# A minibinder for tRNA (guanine(10)-N(2))-dimethyltransferase

The target is tRNA (guanine(10)-N(2))-dimethyltransferase from Thermoplasmata, an enzyme that methylates transfer RNA. The site combines β-strands near its C-terminus, an adjacent helix and several loops, one of them near the N-terminus.

Target sequence: MQILFELSKEHPTLPIAEIRACLKLYGNFEEIYHNGVFIAKGSVNLNKIAERLAMSFSINEVIGRDEEEFLKNLKLEGTFKIEDGNMEFRRKLGKKIIKKTNAKVDLKNPDVVIRVIENFFCKEIKKINRKQYEERRPSKRPFSMPTTMHPRLARVLVNLSQIKEKQVLLDPFCGTGGILIEAGLIKAKIIGIEIKEELVKACKKNLKFYGIEEYKIYNADMRKMDLEADAIVTDFPYGRASHLSDKMEKLYREAFEKIASWLKRGKKAVIGLPSLKFIDTLEEHFIIEQIHPVRVHKSLTRFFYVCSKP

Starting binder, a helical protein of 72 residues: MTKEERRAKAVRALLREYARQLDKLAKKYPPSSPDYKNLAKAHRIYFVYNVMEVLGDDASDEVRAFLESLFY

Folding the sequences together gives this model.
């Protein structure tokens, strides 16, 4: 069975990276195709993957690469709906499906939803519940900061870390807890560090608001902590000027070393930084696997480095 | 200096910085290597973001489509 992921296209690299990360977590797969969509085959837990994904719209079974192949291969009983295309296209395709299969149209409660995505004719397996991320946006929380990242981005970063249920995810610059919320919701154990007491209190309120009861949030300087984690996911503090101060660069270098000390060999750190100039410094402690530039505001780009502990 | 001249100057500066970063990267990694290709793509995406910011809504559909093609 070839599985097609419908990409959100909201970022050039993150949707595909997230799909790869989730597939690796929940099975074995071979990549078949990725250009506008992502297609894989293998033995994977699609329910778990669907619960984790943020930058995909749907998961589908490929039936044909054009209409002729689709109709030749289609096996369908019961009822169906065609969700894509204009009314004329859906009417004409629907008639051909009925003639070929004797299935019936049901627009409200179909047994099968037919999708046409980038010319691939598919049966829908799962819709991704992307509405949940909008419902958790920072303005909906007891406390938020203007710079708080969107829940979809936070979830993608958590997925890129390869964290599994019941493993420990650590955010050493956790702020009001945006990353920790998403990690807790996928049932990771979470540790946060934040130096500002008022942000620690806000983080705990936000976690409780989303029903996350198992957490450890430390009011501390992360450079003075000795901890262990299965993954690190964090967005480093923003500099005041376009160039980092000497203090901020020193903080970053000390933080990289500390983060590496908390990780076991082969575990991942996903780190948001203000520029691409940190490649050499990061390579003193990590293997850099991926870099994802994200334009978070009109004039602000964050660079998310996916790293592994050698 | 006109608005168009300021934009052209800014885009040329972005291109020079992009080229400089790729040259620096090539000294560390062979251009055919996966490491070079991966890191060069990150630099290219950032360059495209910055050019789009300079051009704003005034970029033609053709220019916009070309720039977006560079994401991939």
């Amino acid at each position: 069975m070839q599985i097609l992921f419908e990409l959100s296209k909201e970022h050039p690299t993150l949707p595909i990276a997230e799909i790869r990360a989730c597939l690796k977590l929940y099975g074995n797969f071979e990549e078949i195709y990725h250009n506008g969509v992502f297609i894989a085959k293998g033995s994977v837990n699609l329910n778990k993957i669907a619960e984790r994904l943020a930058m995909s719209f749907s998961i589908n079974e490929v039936i044909g690469r054009d209409e002729e192949e689709f109709l030749k291969n289609l096996k369908l009983e019961g009822t169906f709906k065609i969700e894509d295309g204009n009314m004329e296209f859906r009417r004409k395709l629907g008639k051909k499906i009925i003639k070929k299969t004797n299935a019936k149209v049901d627009l409200k409660n179909p047994d099968v939803v037919i999708r046409v995505i980038e010319n691939f004719f598919c049966k829908e397996i799962k819709k991704i519940n992307r509405k949940q991320y909008e419902e958790r946006r920072p303005s909906k929380r007891p406390f938020s900061m203007p710079t708080t990242m969107h829940p979809r981005l936070a979830r993608v970063l958590v997925n890129l870390s390869q964290i599994k249920e019941k493993q420990v995810l650590l955010d050493p610059f956790c702020g009001t807890g945006g990353i920790l919320i998403e990690a807790g919701l996928i049932k990771a154990k979470i540790i946060g560090i934040e130096i500002k007491e008022e942000l620690v209190k806000a983080c705990k309120k936000n976690l409780k608001f989303y029903g996350i009861e198992e957490y450890k949030i430390y009011n501390a300087d992360m450079r003075k902590m000795d901890l262990e984690a299965d993954a690190i996911v964090t967005d480093f503090p923003y500099g005041r000027a376009s160039h980092l101060s000497d203090k901020m660069e020193k903080l970053y270098r000390e933080a990289f070393e500390k983060i590496a000390s908390w990780l076991k060999r082969g575990k991942k750190a996903v780190i948001g930084l203000p520029s691409l100039k940190f490649i050499d410094t990061l390579e003193e402690h990590f293997i850099i696997e991926q870099i994802h530039p994200v334009r978070v505001h009109k004039s602000l780009t964050r660079f998310f480095y996916v790293c592994s502990k050698p | 200096m006109t608005k168009e001249e300021r934009r052209a100057k800014a885009v040329r500066a972005l291109l020079r910085e992009y080229a400089r970063q790729l040259d620096k990267l090539a000294k560390k990694y062979p251009p055919s290597s996966p490491d070079y290709k991966n890191l060069a793509k990150a630099h290219r995406i950032y360059f495209v973001y910055n050019v789009m910011e300079v051009l704003g809504d005034d970029a033609s559909d053709e220019v916009r489509a070309f720039l977006e093609s560079l994401f991939y």

All structures and binding outcomes here are computed predictions, not assay results. Each candidate makes one or more replacements in the current lead, the best binder so far, and is compared with it.

## Along the strands and the N-terminal loop

The first candidate is Tyr49His+Phe71Leu. Tyr49, in the binder's second helix, hydrogen-bonds to the backbone of target Pro293 and lies against Pro293, Val294 and Arg295. Phe71, in the third helix, touches target Pro12. This binder is predicted to be a much weaker hit than the current lead. No reliable bound structure emerges, and the two effects cannot be separated.

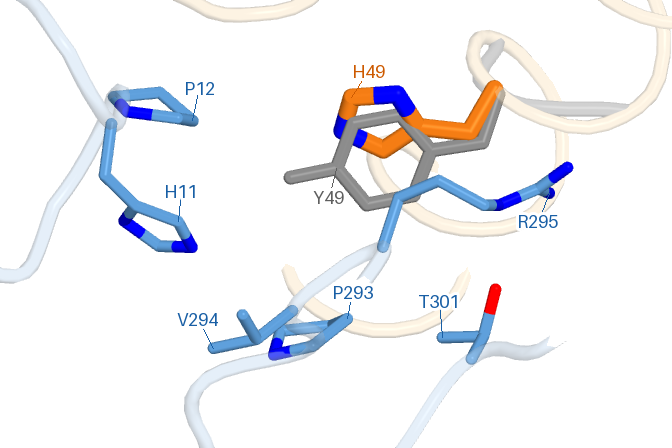
Tyr49His near target Pro293, Val294 and Arg295, with the old side chain gray, the new one orange and target residues blue. Each close-up shows one of several predicted models, with close polar atoms joined by dashes; the text goes by what most predictions agree on, which may be fewer bonds.

Tyr72Met changes the binder's last residue, which also rests on target Pro12. Introducing it is expected to lower binding sharply. The binder's placement becomes uncertain. Aromatic rings often stack well on proline, and a flexible methionine may be a poor substitute here.

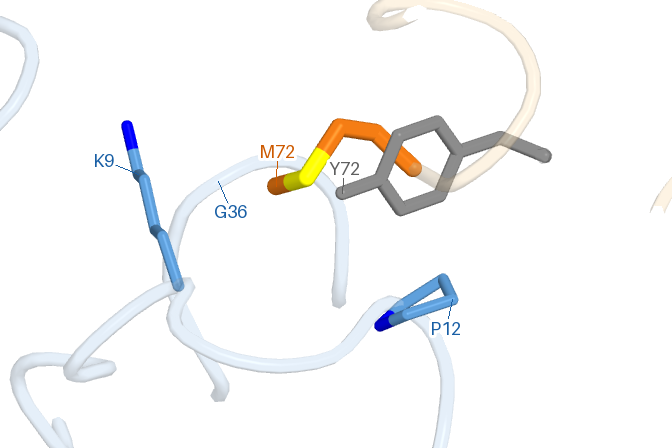
Tyr72Met beside target Lys9, Pro12 and Gly36.

Asn38Asp alters a second-helix residue that hydrogen-bonds to the backbone of target Glu289. Predicted binding after this replacement is greatly reduced. There is no dependable complex to inspect, but aspartate lacks the amide's hydrogen-bond donor and may be repelled by the glutamate.

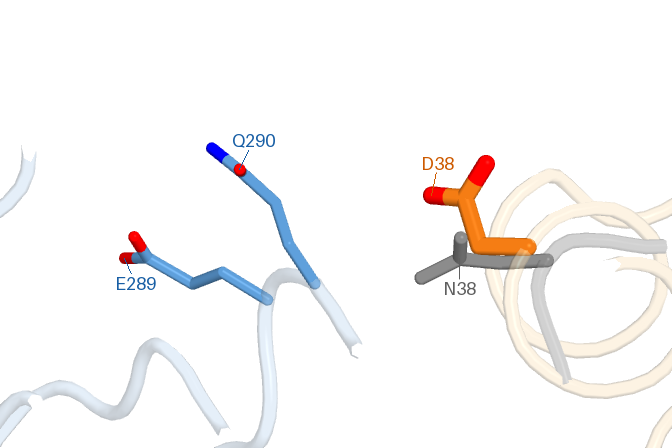
Asn38Asp beside target Glu289 and Gln290.

Tyr49Ala removes the ring lying along target Pro293 to Arg295, together with its hydroxyl. Computed binding deteriorates severely versus the current lead. No convincing complex forms, plausibly because a methyl group can neither cover the strand nor hydrogen-bond to it.

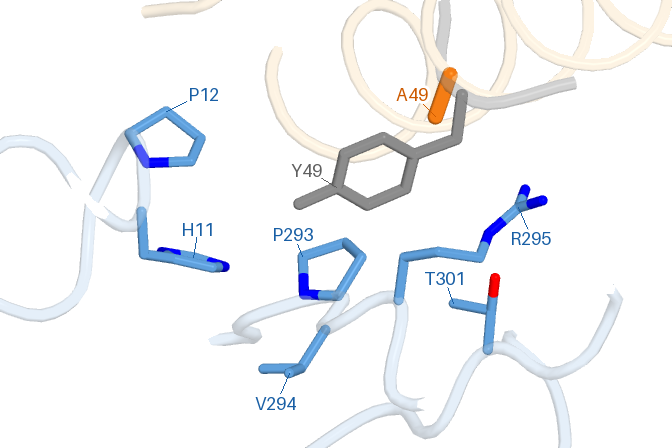
Tyr49Ala with target Pro293, Val294 and Arg295.

His43Phe+Tyr49Ala pairs that truncation with a change to the second-helix histidine touching target Leu276. The result is a far weaker predicted hit than the current lead, with no clear binding mode. Tyr49Ala is very costly alone, so this says little about phenylalanine at position 43.

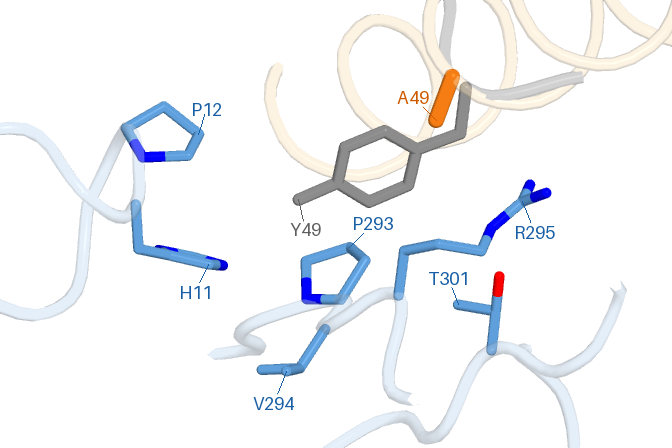
Tyr49Ala, from the paired replacement, near target Pro293 and Arg295.

Ala42Lys+Glu53Arg changes two second-helix residues: Ala42 sits against target Ile291 and Pro293, and Glu53 against target Lys298. Introducing the pair is predicted to lower binding greatly. The new contacts are unresolved. Lysine may crowd a snug nonpolar spot, arginine may repel target Lys298, or both.

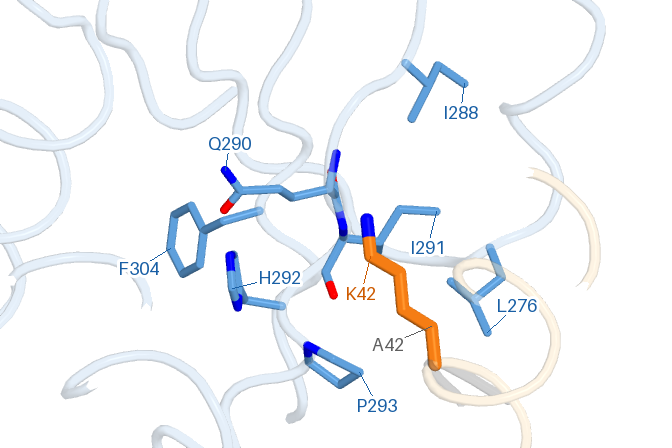
Ala42Lys among target Leu276, Ile291 and Pro293.

Ile45Thr puts a smaller, polar side chain where the second helix meets both Pro12 and Pro293 of the target. Modelled binding afterward is much reduced, and the binder cannot be placed reliably. Bridging these prolines probably takes more hydrocarbon than threonine offers.

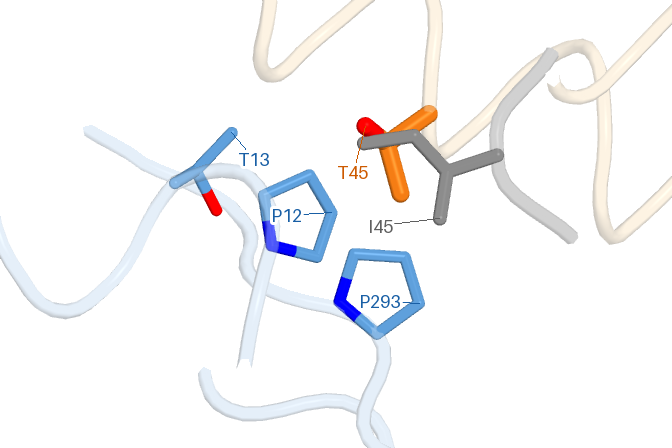
Ile45Thr with target Pro12, Thr13 and Pro293.

Asn38Met exchanges the amide bonded to the backbone of target Glu289 for a longer, nonpolar side chain. Predicted binding improves over the current lead, and Met38 is carried forward. It lies along target Ile288, Glu289 and Gln290, where broader packing apparently outweighs the lost hydrogen bond without bringing aspartate's charge.

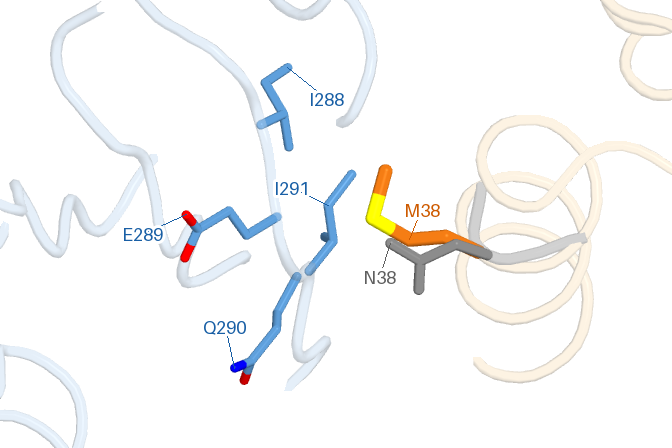
Asn38Met alongside target Ile288, Glu289, Gln290 and Ile291.

## Across the face of the binder's second helix

Glu53Met replaces a glutamate that, in the Met38 lead, forms a salt bridge with target Arg295 and touches Lys298. This binder is a much weaker computed hit than the current lead. Its bound geometry is uncertain, but losing a negative charge beside these basic residues is a likely cause.

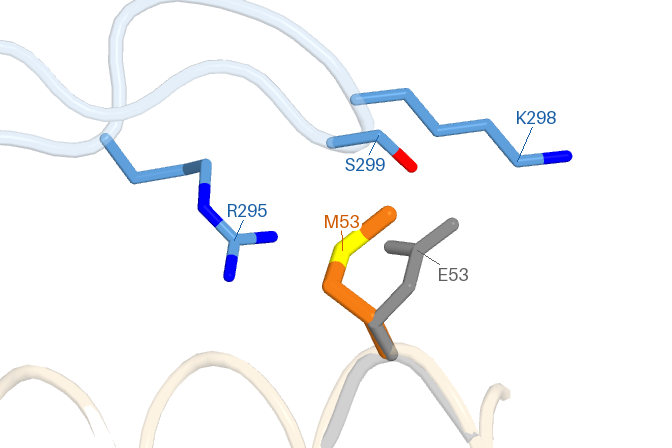
Glu53Met near target Arg295, Lys298 and Ser299.

Ile45Thr+Phe71Ile alters two binder residues touching target Pro12, the first also reaching Pro293. Introducing both is expected to lower binding steeply. No trustworthy arrangement results. Given its effect on the starting binder, Ile45Thr could explain the loss, leaving Ile71 unjudged.

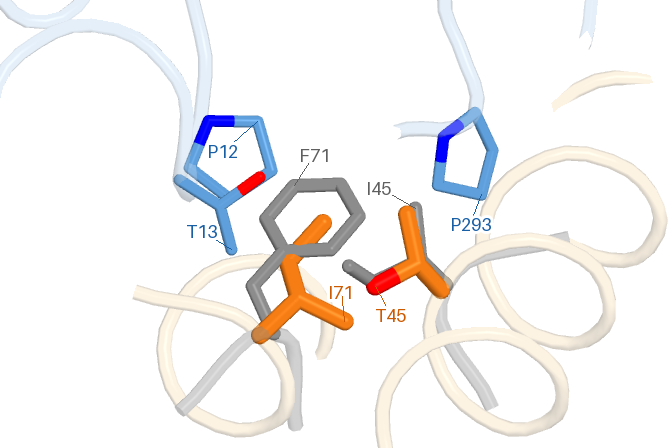
Ile45Thr+Phe71Ile around target Pro12, Thr13 and Pro293.

Leu39Val shortens the second-helix side chain that meets target Ile279. Binding after this change is predicted to fall far below that of the current lead. The complex is poorly defined; valine may simply be too short to reach the target helix.

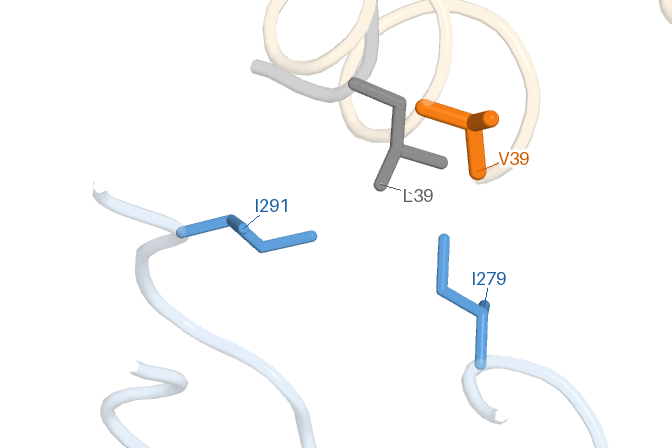
Leu39Val beside target Ile279 and Ile291.

Tyr49Arg replaces the tyrosine bonded to the backbone of target Pro293, whose packing now extends to target Thr301. Modelled binding deteriorates drastically versus the current lead, with no settled placement. Arginine has length and hydrogen-bond donors, so the missing feature may be tyrosine's ring with its precisely positioned hydroxyl.

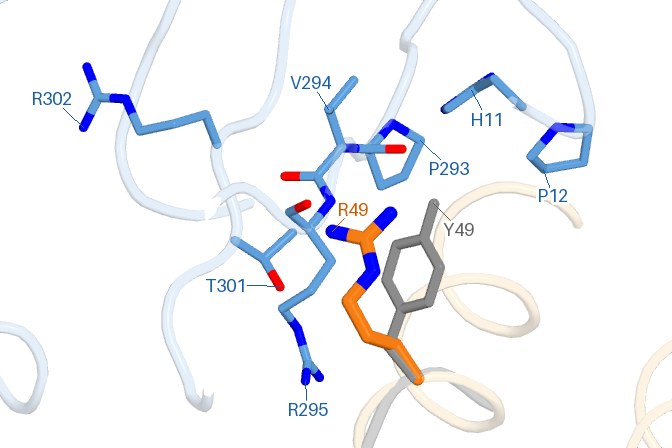
Tyr49Arg near target Pro293, Arg295 and Thr301.

## The flanks: the target's helix and N-terminal loop

Asp35Lys reverses the charge of a second-helix residue that has no persistent contact with the target. This binder is predicted to be a much stronger hit and becomes the current lead. Lys35 forms a salt bridge with target Glu283, while binder Lys28 loses its salt bridge and Tyr29 its hydrogen bond to that glutamate. The trade probably pays because attraction replaces repulsion near an acidic helix.

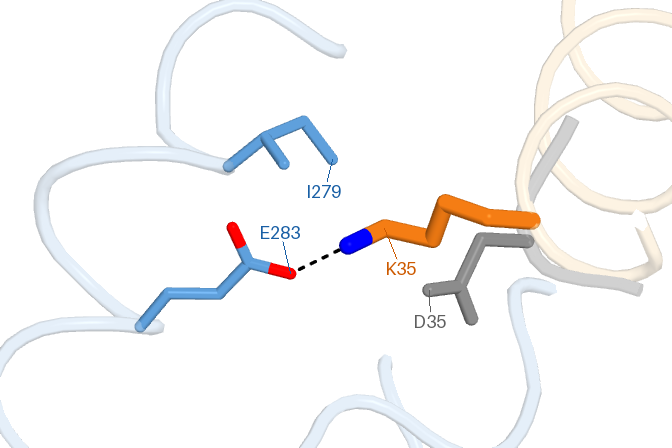
Asp35Lys with target Ile279 and Glu283.

Ile45Leu+Tyr72Phe makes conservative changes to binder residues that both touch target Pro12, with Ile45 also on Pro293. Introducing them is predicted to lower binding, and neither is kept. Both new side chains retain the same partners, so the contacts neither explain the loss nor show which replacement causes it.

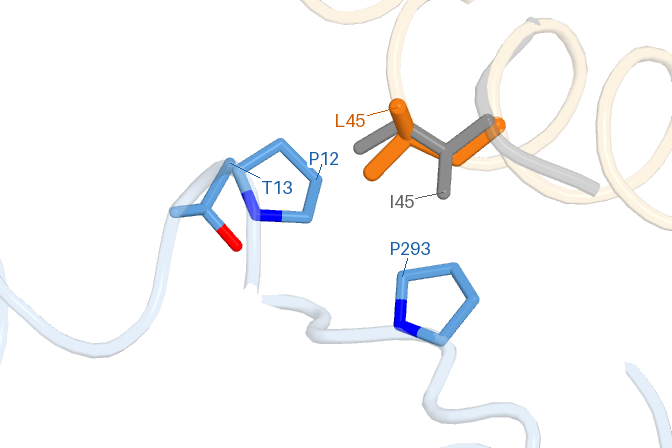
Ile45Leu with target Pro12, Thr13 and Pro293.

Leu39Ile+Phe71Met changes the binder residues lying against target Ile279 and Pro12, respectively. Computed binding afterward is improved, and both replacements join the current lead. Each keeps its partner, while binder Tyr29 regains its hydrogen bond to target Glu283 and binder Met38 reaches target Ile291. A subtle reseating of the binder may be responsible, though neither replacement can be credited alone.

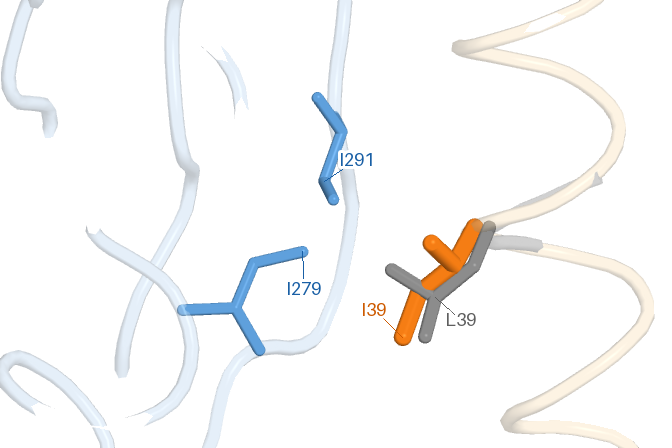
Leu39Ile beside target Ile279 and Ile291.

Met71Tyr puts an aromatic ring in place of the methionine touching target Pro12. Predicted binding holds about steady versus the current lead, which keeps Met71. Tyrosine rests on the same proline, suggesting that this position accepts more than one large side chain.

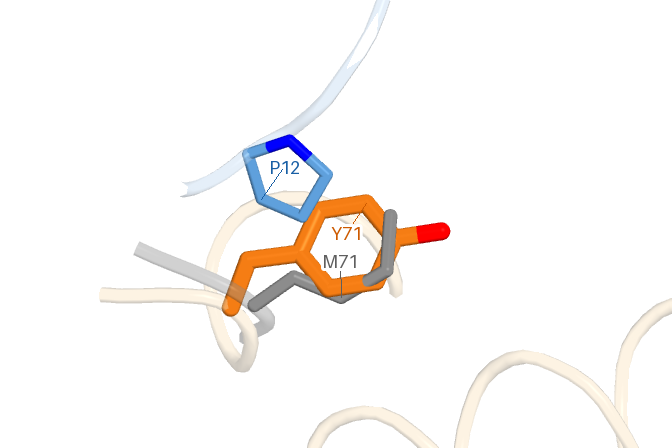
Met71Tyr beside target Pro12.

## The whole interface

The best design in the series carries Asp35Lys+Asn38Met+Leu39Ile+Phe71Met. It is predicted to bind far better than the starting binder, and its interface is modelled with confidence.

Final sequence: MTKEERRAKAVRALLREYARQLDKLAKKYPPSSPKYKMIAKAHRIYFVYNVMEVLGDDASDEVRAFLESLMY

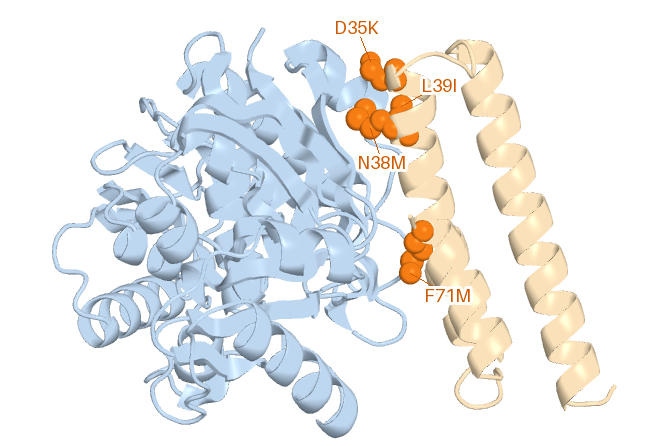
The final complex, with the target pale blue, the binder pale orange and side chains that differ from the start as orange spheres.

The predictions favor a binder whose second helix lays a largely nonpolar face across the target's strands. Tyrosine is preferred at binder position 49, where it covers target Pro293 to Arg295 and, in the final model, hydrogen-bonds to His11 and the Pro293 backbone. Isoleucine suits position 45 between the target prolines, and methionine suits 38 along the strand. Position 39 favors leucine or isoleucine against target Ile279, while 42 probably needs to stay small, although it is never changed alone.

On the flanks, the predictions favor complementary charges: lysine at binder position 35 for target Glu283, and glutamate at 53 for target Arg295. Around target Pro12, they favor tyrosine at binder position 72 and accept methionine or tyrosine at 71. They argue against replacing binder Tyr49, shortening the side chains at 39 or 45, placing aspartate at 35 or 38, and removing the negative charge at 53.